Client: The target is a FeoA-like domain protein of ferrous iron transport, from Pseudomonadota: MDLSDLKPNEKAVIQSISTDAPGVERLMMMGLVEGTEIVFVRASLGGDPLEFQVYGTALSLRKEQAQQFKIEPIPING

The starting binder has 94 residues: PLSFEEKMLAIHVAAKMLYEPSEDNPEIIKEFMKIYKKLKKNFSVENVKLLIKLAKKYLSKKEYDKRLDSVLSKLSKKESPEIIEILKKFFKNN

Modelled complex:
Amino acid sequence: MDLSDLKPNEKAVIQSISTDAPGVERLMMMGLVEGTEIVFVRASLGGDPLEFQVYGTALSLRKEQAQQFKIEPIPING
Amino acid sequence: PLSFEEKMLAIHVAAKMLYEPSEDNPEIIKEFMKIYKKLKKNFSVENVKLLIKLAKKYLSKKEYDKRLDSVLSKLSKKESPEIIEILKKFFKNN
């Protein structure tokens, strides 16, 4: 399961990252590191790019980039 | 000592402080990734401090303080004032 699988307003924690993929290391410098909580906000009209929110900052990822971040969804509990 | 969450947030803060400098200096990304790999092997406050040393290596004192304030201001939208103050003291004292 990766970031591209989230629905709007769903939260997840980044579990593992494909650091060898193009552009991924720069996204990690923008704050997308393992253990980071992230929220999917919306997709653009064509389904790409995808907008996320990380610690109060908006980030746009192409679907190909989002697929490099494996996640665990944060369950709604109670 | 920092909690698990505070260490994760410190890594996030340090990475964002170095992001713009890394656009013009790819060595910053290489050094960041080396420290990040150490953190995956040993998640300790000592290894988090290596990121502060990295930031001080590439940022003047003035830029370090400016970027720290900017990143913490954005983080404060989601994190409690207590956590922000802990992080601020951590980055200022190391």

Where do they meet?

Consultant: On a target helix bearing Glu25, Arg26, Met28, Met29 and Met30, and on nearby loops and strands that include Val33, Glu34 and Tyr55. The binder uses its first, second and fourth helices. Every structure and binding effect here is computed, not measured.

Client: Assume the binder gets leucine in place of Ile28, which grazes target Met29, and histidine in place of Lys40, which salt-bridges target Glu34. Is binding predicted to drop?

Consultant: No, it's predicted to stay about level, so we keep the starting design as the current lead. Leu28 still grazes Met29, and His40 hydrogen-bonds to Glu34, perhaps making up for the salt bridge.

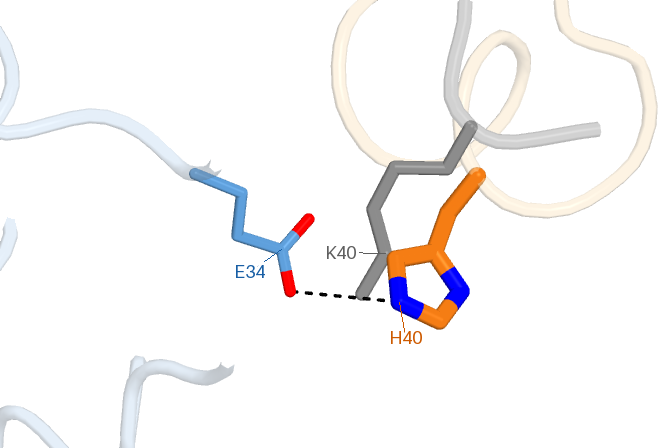
Histidine in place of Lys40 beside target Glu34, with the old side chain gray, the new one orange and the target blue. Throughout, dashed lines are the polar contacts of just the one model drawn; the discussion ignores those that don't recur across predictions.

Client: Evaluate leucine in place of Phe32, which rests against target Met29 from the second helix: better binder, worse or equivalent?

Consultant: Far worse, by prediction, with no reliable bound arrangement. Methionine packs well against aromatic rings, and the smaller leucine probably cannot supply that surface.

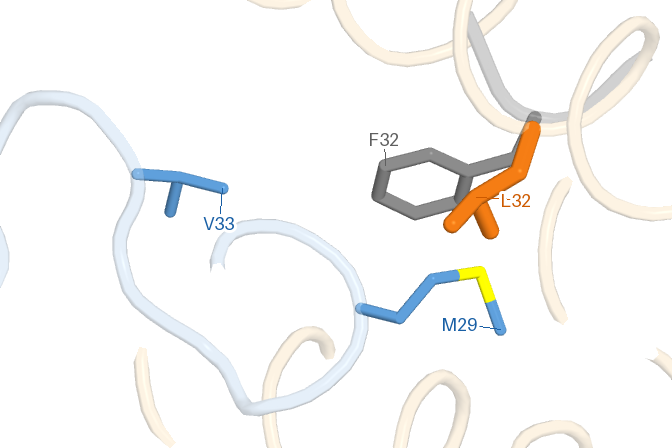
Leucine in place of Phe32, with target Met29 and Val33.

Client: True or false: tyrosine in place of Ile11, a first-helix residue just brushing target Val33, is predicted to favor binding.

Consultant: False; it's predicted to disfavor binding. Tyr11 packs against Val33, but binder Tyr36 loses its hydrogen bond to the target's Glu34 backbone. The bulky ring may unsettle its neighbors.

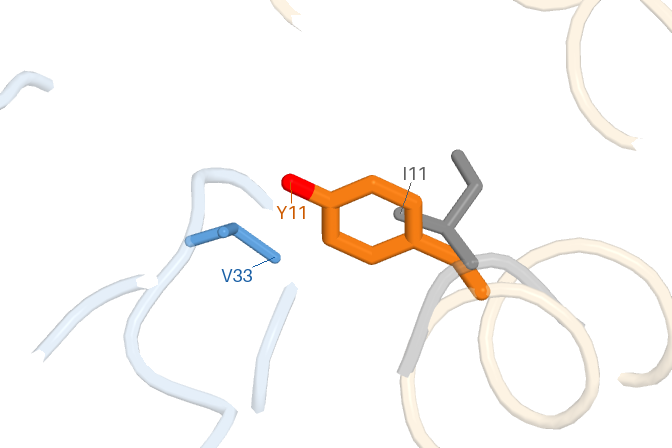
Tyrosine in place of Ile11, with target Val33.

Client: Take leucine in place of Phe32, against target Met29, with tyrosine in place of Lys78, which lies on target Tyr55 and Gly56. Is that an upgrade?

Consultant: No, it's a large predicted downgrade, with no convincing complex. Leu32 does that alone, so we learn little about Tyr78.

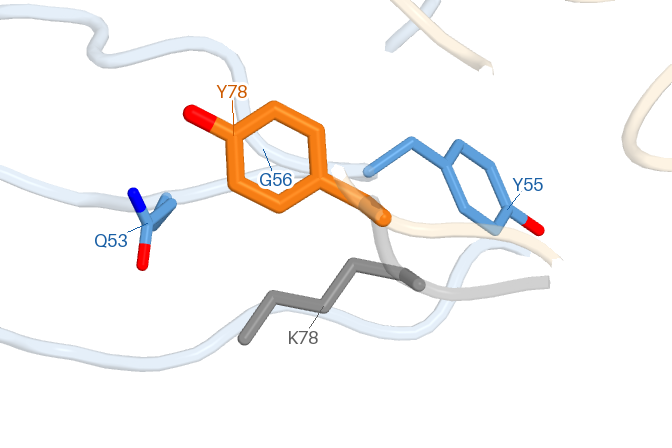
Tyrosine in place of Lys78, with target Gln53, Tyr55 and Gly56.

Client: Binder Tyr36 covers target Met28, Val33 and Glu34, hydrogen-bonding to Glu34's side chain and backbone. Lys74 skims target Tyr55, Gly56 and Thr57. With lysine in place of Tyr36 and glutamate in place of Lys74, is binding predicted to drop?

Consultant: Yes, it's predicted to drop steeply, and the docking becomes uncertain. Losing a ring that both packs and hydrogen-bonds is the likelier cause, though the edits aren't separated.

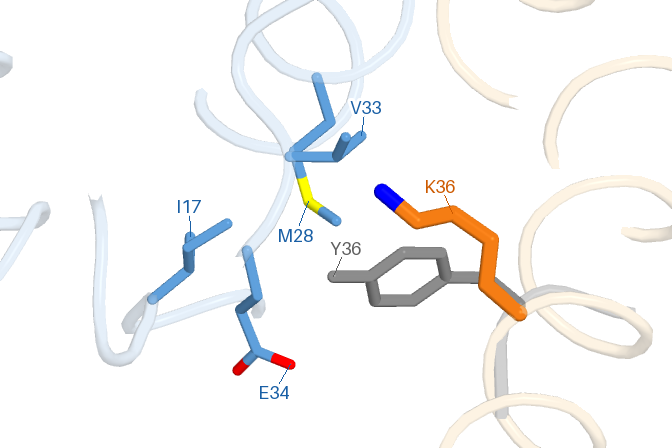
Lysine in place of Tyr36, overlaid on the earlier design's pose, with target Met28, Val33 and Glu34.

Client: Evaluate tryptophan in place of Tyr19, which sits on target Arg26, Met29 and Met30, plus methionine in place of Lys74, at the edge of target Tyr55.

Consultant: A much worse binder is predicted. Trp19 contacts Arg26, Leu27 and Met30 but leaves Met29, and Met74 has no lasting contact. Binder Met33 also loses target Thr19 and Glu25. The interface seems to shift, and either edit could be responsible.

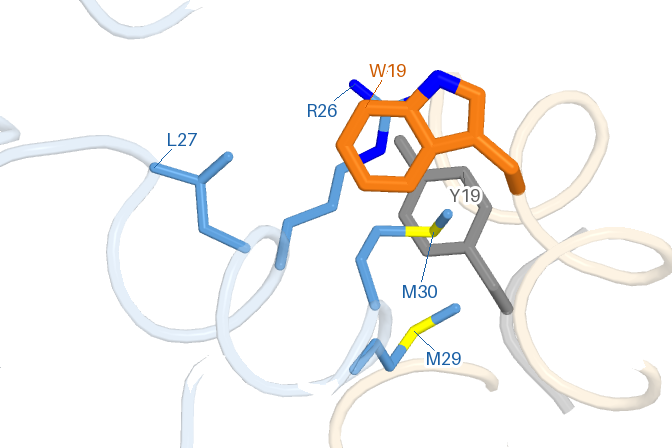
Tryptophan in place of Tyr19, with target Arg26, Leu27, Met29 and Met30.

Client: True or false: tyrosine in place of Ile29, which leans on target Glu25 from the second helix, should favor binding.

Consultant: False; it's predicted to disfavor binding strongly, leaving no trustworthy placement. There may be too little room for a ring against the target helix.

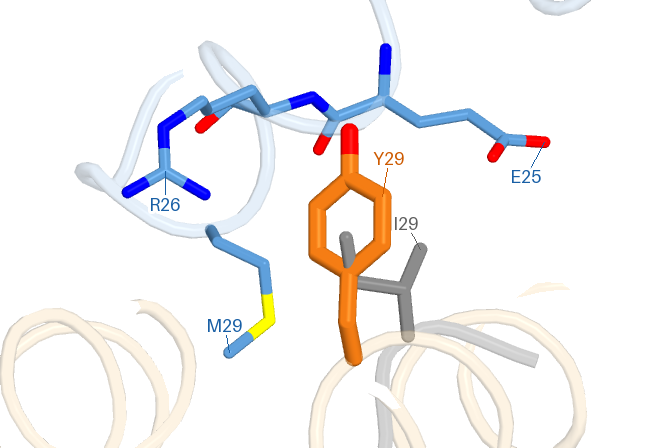
Tyrosine in place of Ile29, with target Glu25, Arg26 and Met29.

Client: Is serine in place of Ala15, which touches target Met29, an upgrade alongside tryptophan in place of Tyr19, over target Arg26, Met29 and Met30?

Consultant: No, it's a predicted sideways move. Both new residues keep those contacts. So tryptophan can fit here, and its earlier result may depend on the accompanying edit.

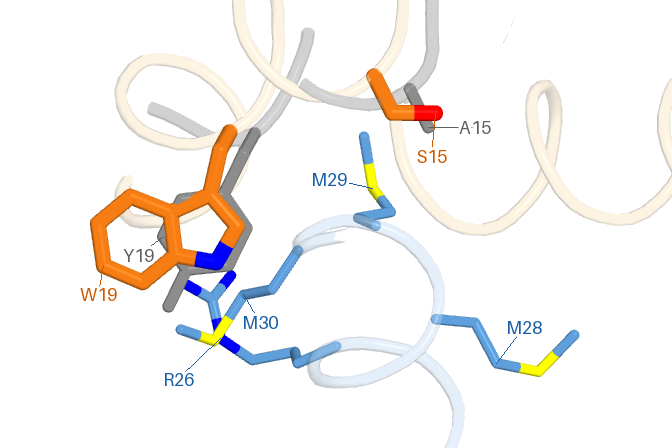
Tryptophan in place of Tyr19 and serine in place of Ala15, with target Arg26, Met28, Met29 and Met30.

Client: Assume tyrosine in place of His12, which meets target Tyr55, and glutamate in place of Lys78, on target Tyr55 and Gly56. Is binding predicted to drop?

Consultant: No, it's predicted to rise, and this variant becomes the current lead. Tyr12 reaches target Gly31 and Val54 as well as Tyr55, while Glu78 stays on Tyr55. The larger ring plausibly fills space between the target's loops, though both edits could contribute.

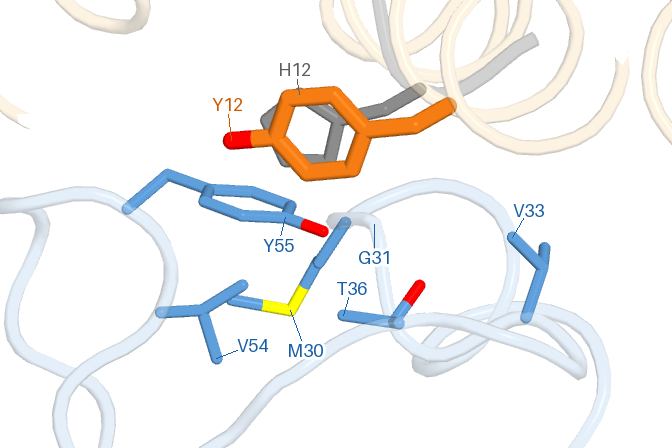
Tyrosine in place of His12, with target Gly31, Val54 and Tyr55.

Client: Evaluate aspartate in place of Glu23, which salt-bridges target Arg26, with alanine in place of Tyr36, the ring on target Met28, Val33 and Glu34.

Consultant: Far worse in the predictions. Asp23 keeps the salt bridge, whereas Ala36 makes no stable contact. That points again to the missing tyrosine, without isolating it.

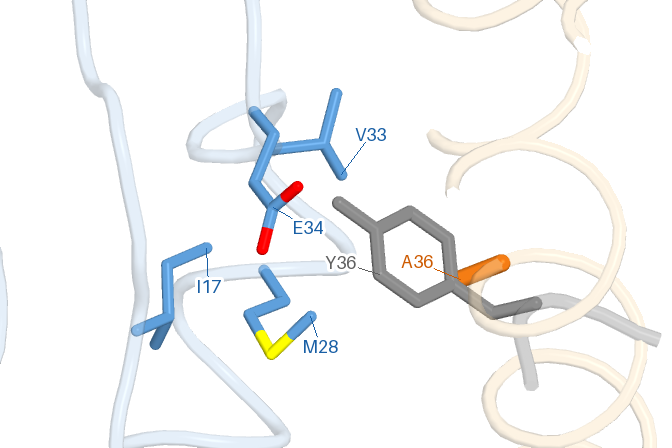
Alanine in place of Tyr36, with target Met28, Val33 and Glu34.

Client: Binder Glu5 has no consistent contact, and Glu79, in a loop, lies near target Glu37. True or false: lysine in place of Glu5 with isoleucine in place of Glu79 should favor binding.

Consultant: True, as predicted, and both edits join the current lead. Lys5 has no firm partner, and Ile79 lightly touches target Tyr55. Removing negative charge near an acidic patch probably helps, though neither edit can take the credit alone.

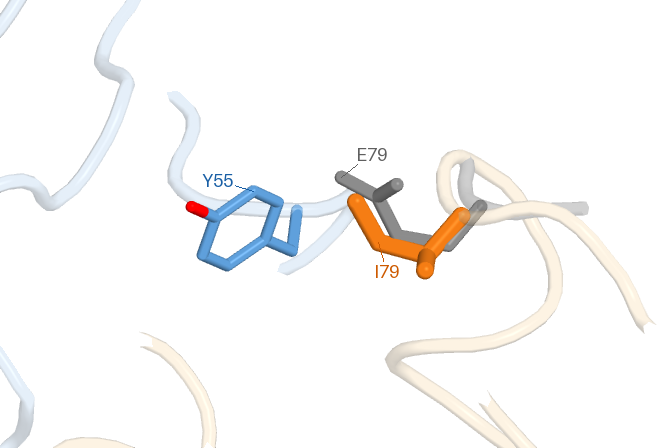
Isoleucine in place of Glu79, with target Tyr55.

Client: Binder Glu78 now lies on target Tyr55 and hydrogen-bonds to the Gly56 backbone. Is lysine in place of Glu78 an upgrade?

Consultant: No, the prediction is a sideways move, and Glu78 stays. Lysine packs against both residues. Charge seems to matter little here, suggesting that Tyr12 supplied the earlier gain.

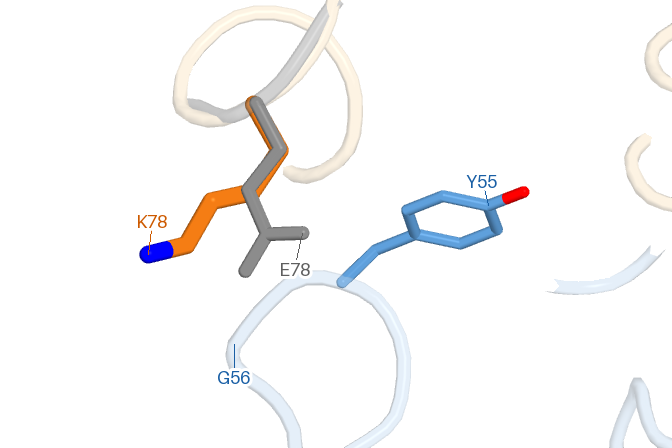
Lysine in place of Glu78, with target Tyr55 and Gly56.

Client: Assume proline in place of Glu78, at that same contact with target Tyr55 and Gly56. Is binding predicted to drop?

Consultant: Yes, it's predicted to drop. Pro78 keeps Tyr55 but loses Gly56, which both glutamate and lysine can reach. Proline may also distort the fourth helix.

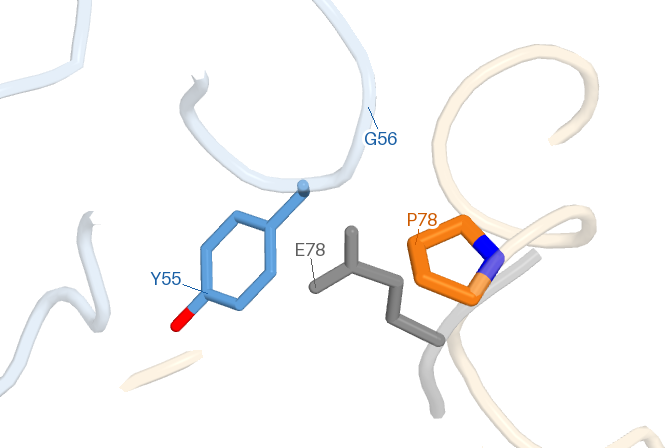
Proline in place of Glu78, with target Tyr55 and Gly56.

Client: Evaluate arginine in place of Lys16, which runs from the first helix across target Met30 and Gly31.

Consultant: Equivalent, by prediction, so lysine remains. Arginine makes the same contacts, presumably because either long chain covers that surface.

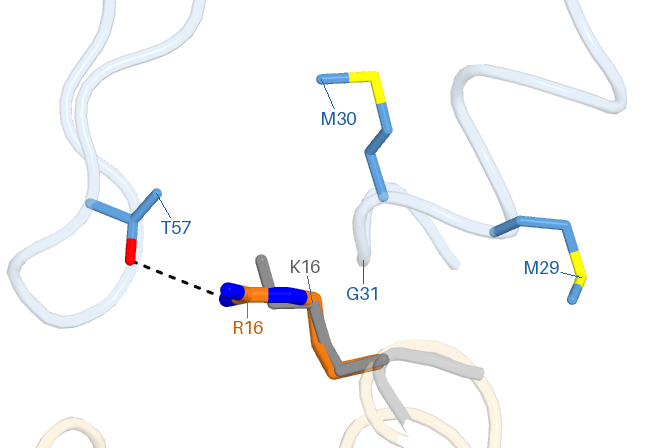
Arginine in place of Lys16, with target Met30 and Gly31.

Client: True or false: arginine in place of Met8, which lies along target Glu34 and Gly35, is expected to favor binding.

Consultant: True in the predictions, and Arg8 enters the current lead. It packs against the same residues, so the contacts alone don't explain the gain. Positive charge may suit the acidic surroundings, although no salt bridge appears.

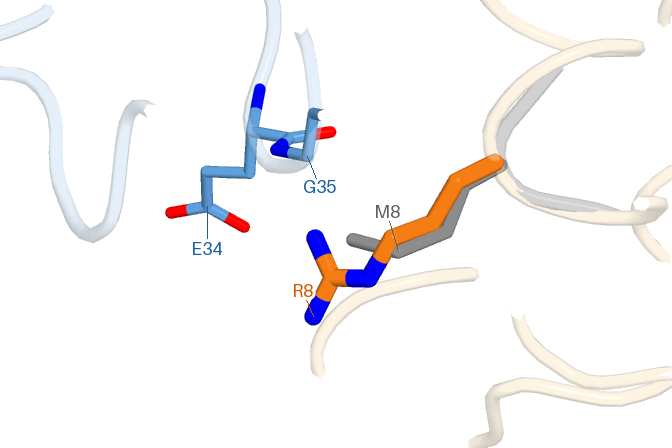
Arginine in place of Met8, with target Glu34 and Gly35.

Client: Is tyrosine in place of Phe32, on target Met29, an upgrade together with valine in place of Glu78, on target Tyr55 and Gly56?

Consultant: No, it's a large predicted downgrade. Tyr32 keeps Met29 and Val78 keeps Tyr55, but the Gly56 hydrogen bond goes. Lysine manages without that bond, so burying a hydroxyl at 32, or putting a short, branched residue in the helix at 78, seems a likelier cost.

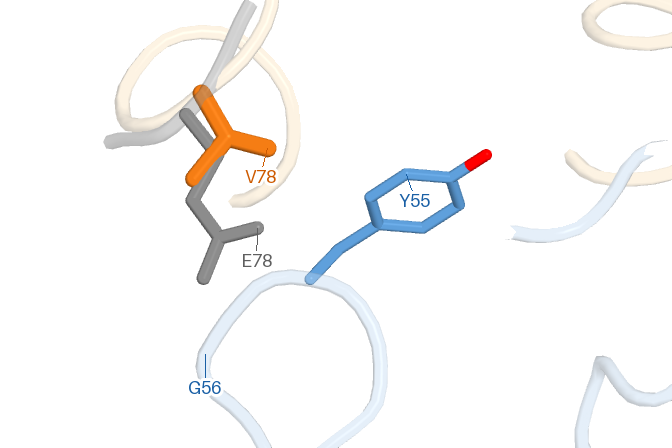
Valine in place of Glu78, with target Tyr55 and Gly56.

Client: Assume arginine in place of Lys5, which now just grazes target Glu37. Is binding predicted to drop?

Consultant: No, it's predicted to hold about level, and Lys5 stays. Arg5 forms a salt bridge with Glu37, but such pairs at an interface's edge often add little, since water competes for them.

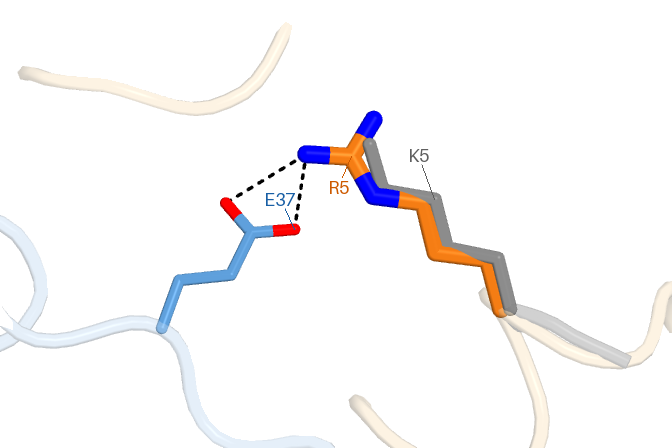
Arginine in place of Lys5, with target Glu37.

Client: Evaluate arginine in place of Glu23, now only lightly touching target Arg26, with leucine in place of Ile29, on target Glu25.

Consultant: Predicted equivalent, so neither is kept. Arg23 puts like charge near Arg26, while Leu29 packs against Glu25 and target Met29. The effects may cancel, or both may be small.

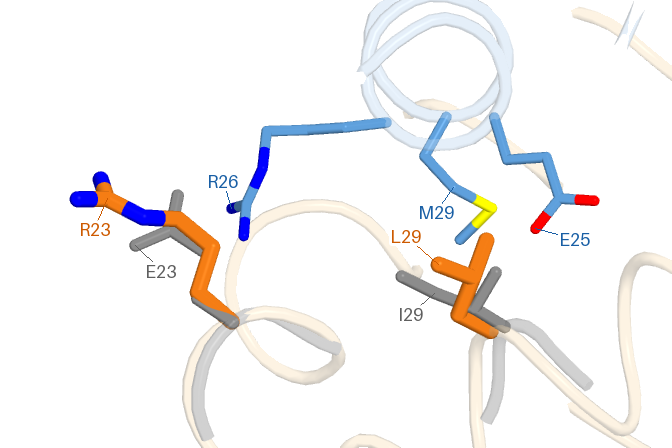
Leucine in place of Ile29 and arginine in place of Glu23, with target Glu25, Arg26 and Met29.

Client: Which design comes out best?

Consultant: The one carrying Lys5, Arg8, Tyr12, Glu78 and Ile79. It is predicted to bind far better than the start, with a confidently modelled interface.

Its sequence is: PLSFKEKRLAIYVAAKMLYEPSEDNPEIIKEFMKIYKKLKKNFSVENVKLLIKLAKKYLSKKEYDKRLDSVLSKLSKEISPEIIEILKKFFKNN

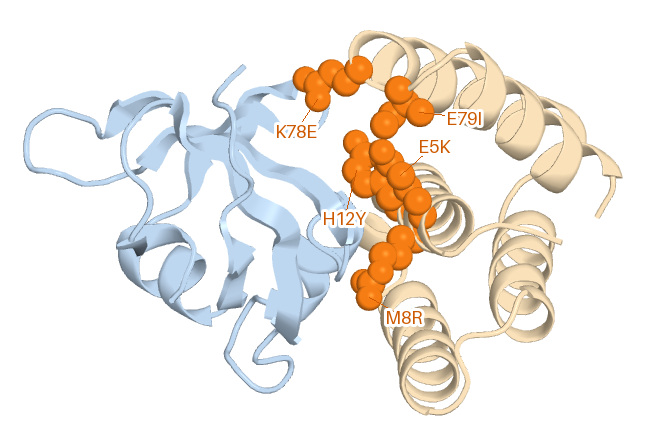
The final complex, with the target pale blue, the binder pale orange and side chains that differ from the start as orange spheres.

Client: What does this target want from a binder?

Consultant: The predictions favor aromatic and other nonpolar side chains over its methionines. Binder Phe32 and a small residue at 15 meet target Met29, a large ring at 19 spans Met29 and Met30, and binder Met33 covers Met28. Binder Tyr36 combines packing with hydrogen bonds to target Glu34. Around target Tyr55, they favor binder Tyr12, supported by Leu9, Leu75 and Ile79, with a long side chain of either charge at 78. Near target Glu34 and Glu37, they favor arginine at binder position 8 and probably fewer acidic residues.

They argue against leucine at binder position 32, tyrosine at 11 or 29, and proline at 78. Replacing Tyr36, or combining Tyr32 with Val78, also looks costly, though that evidence comes from paired edits. An extra contact alone is no assurance of better predicted binding.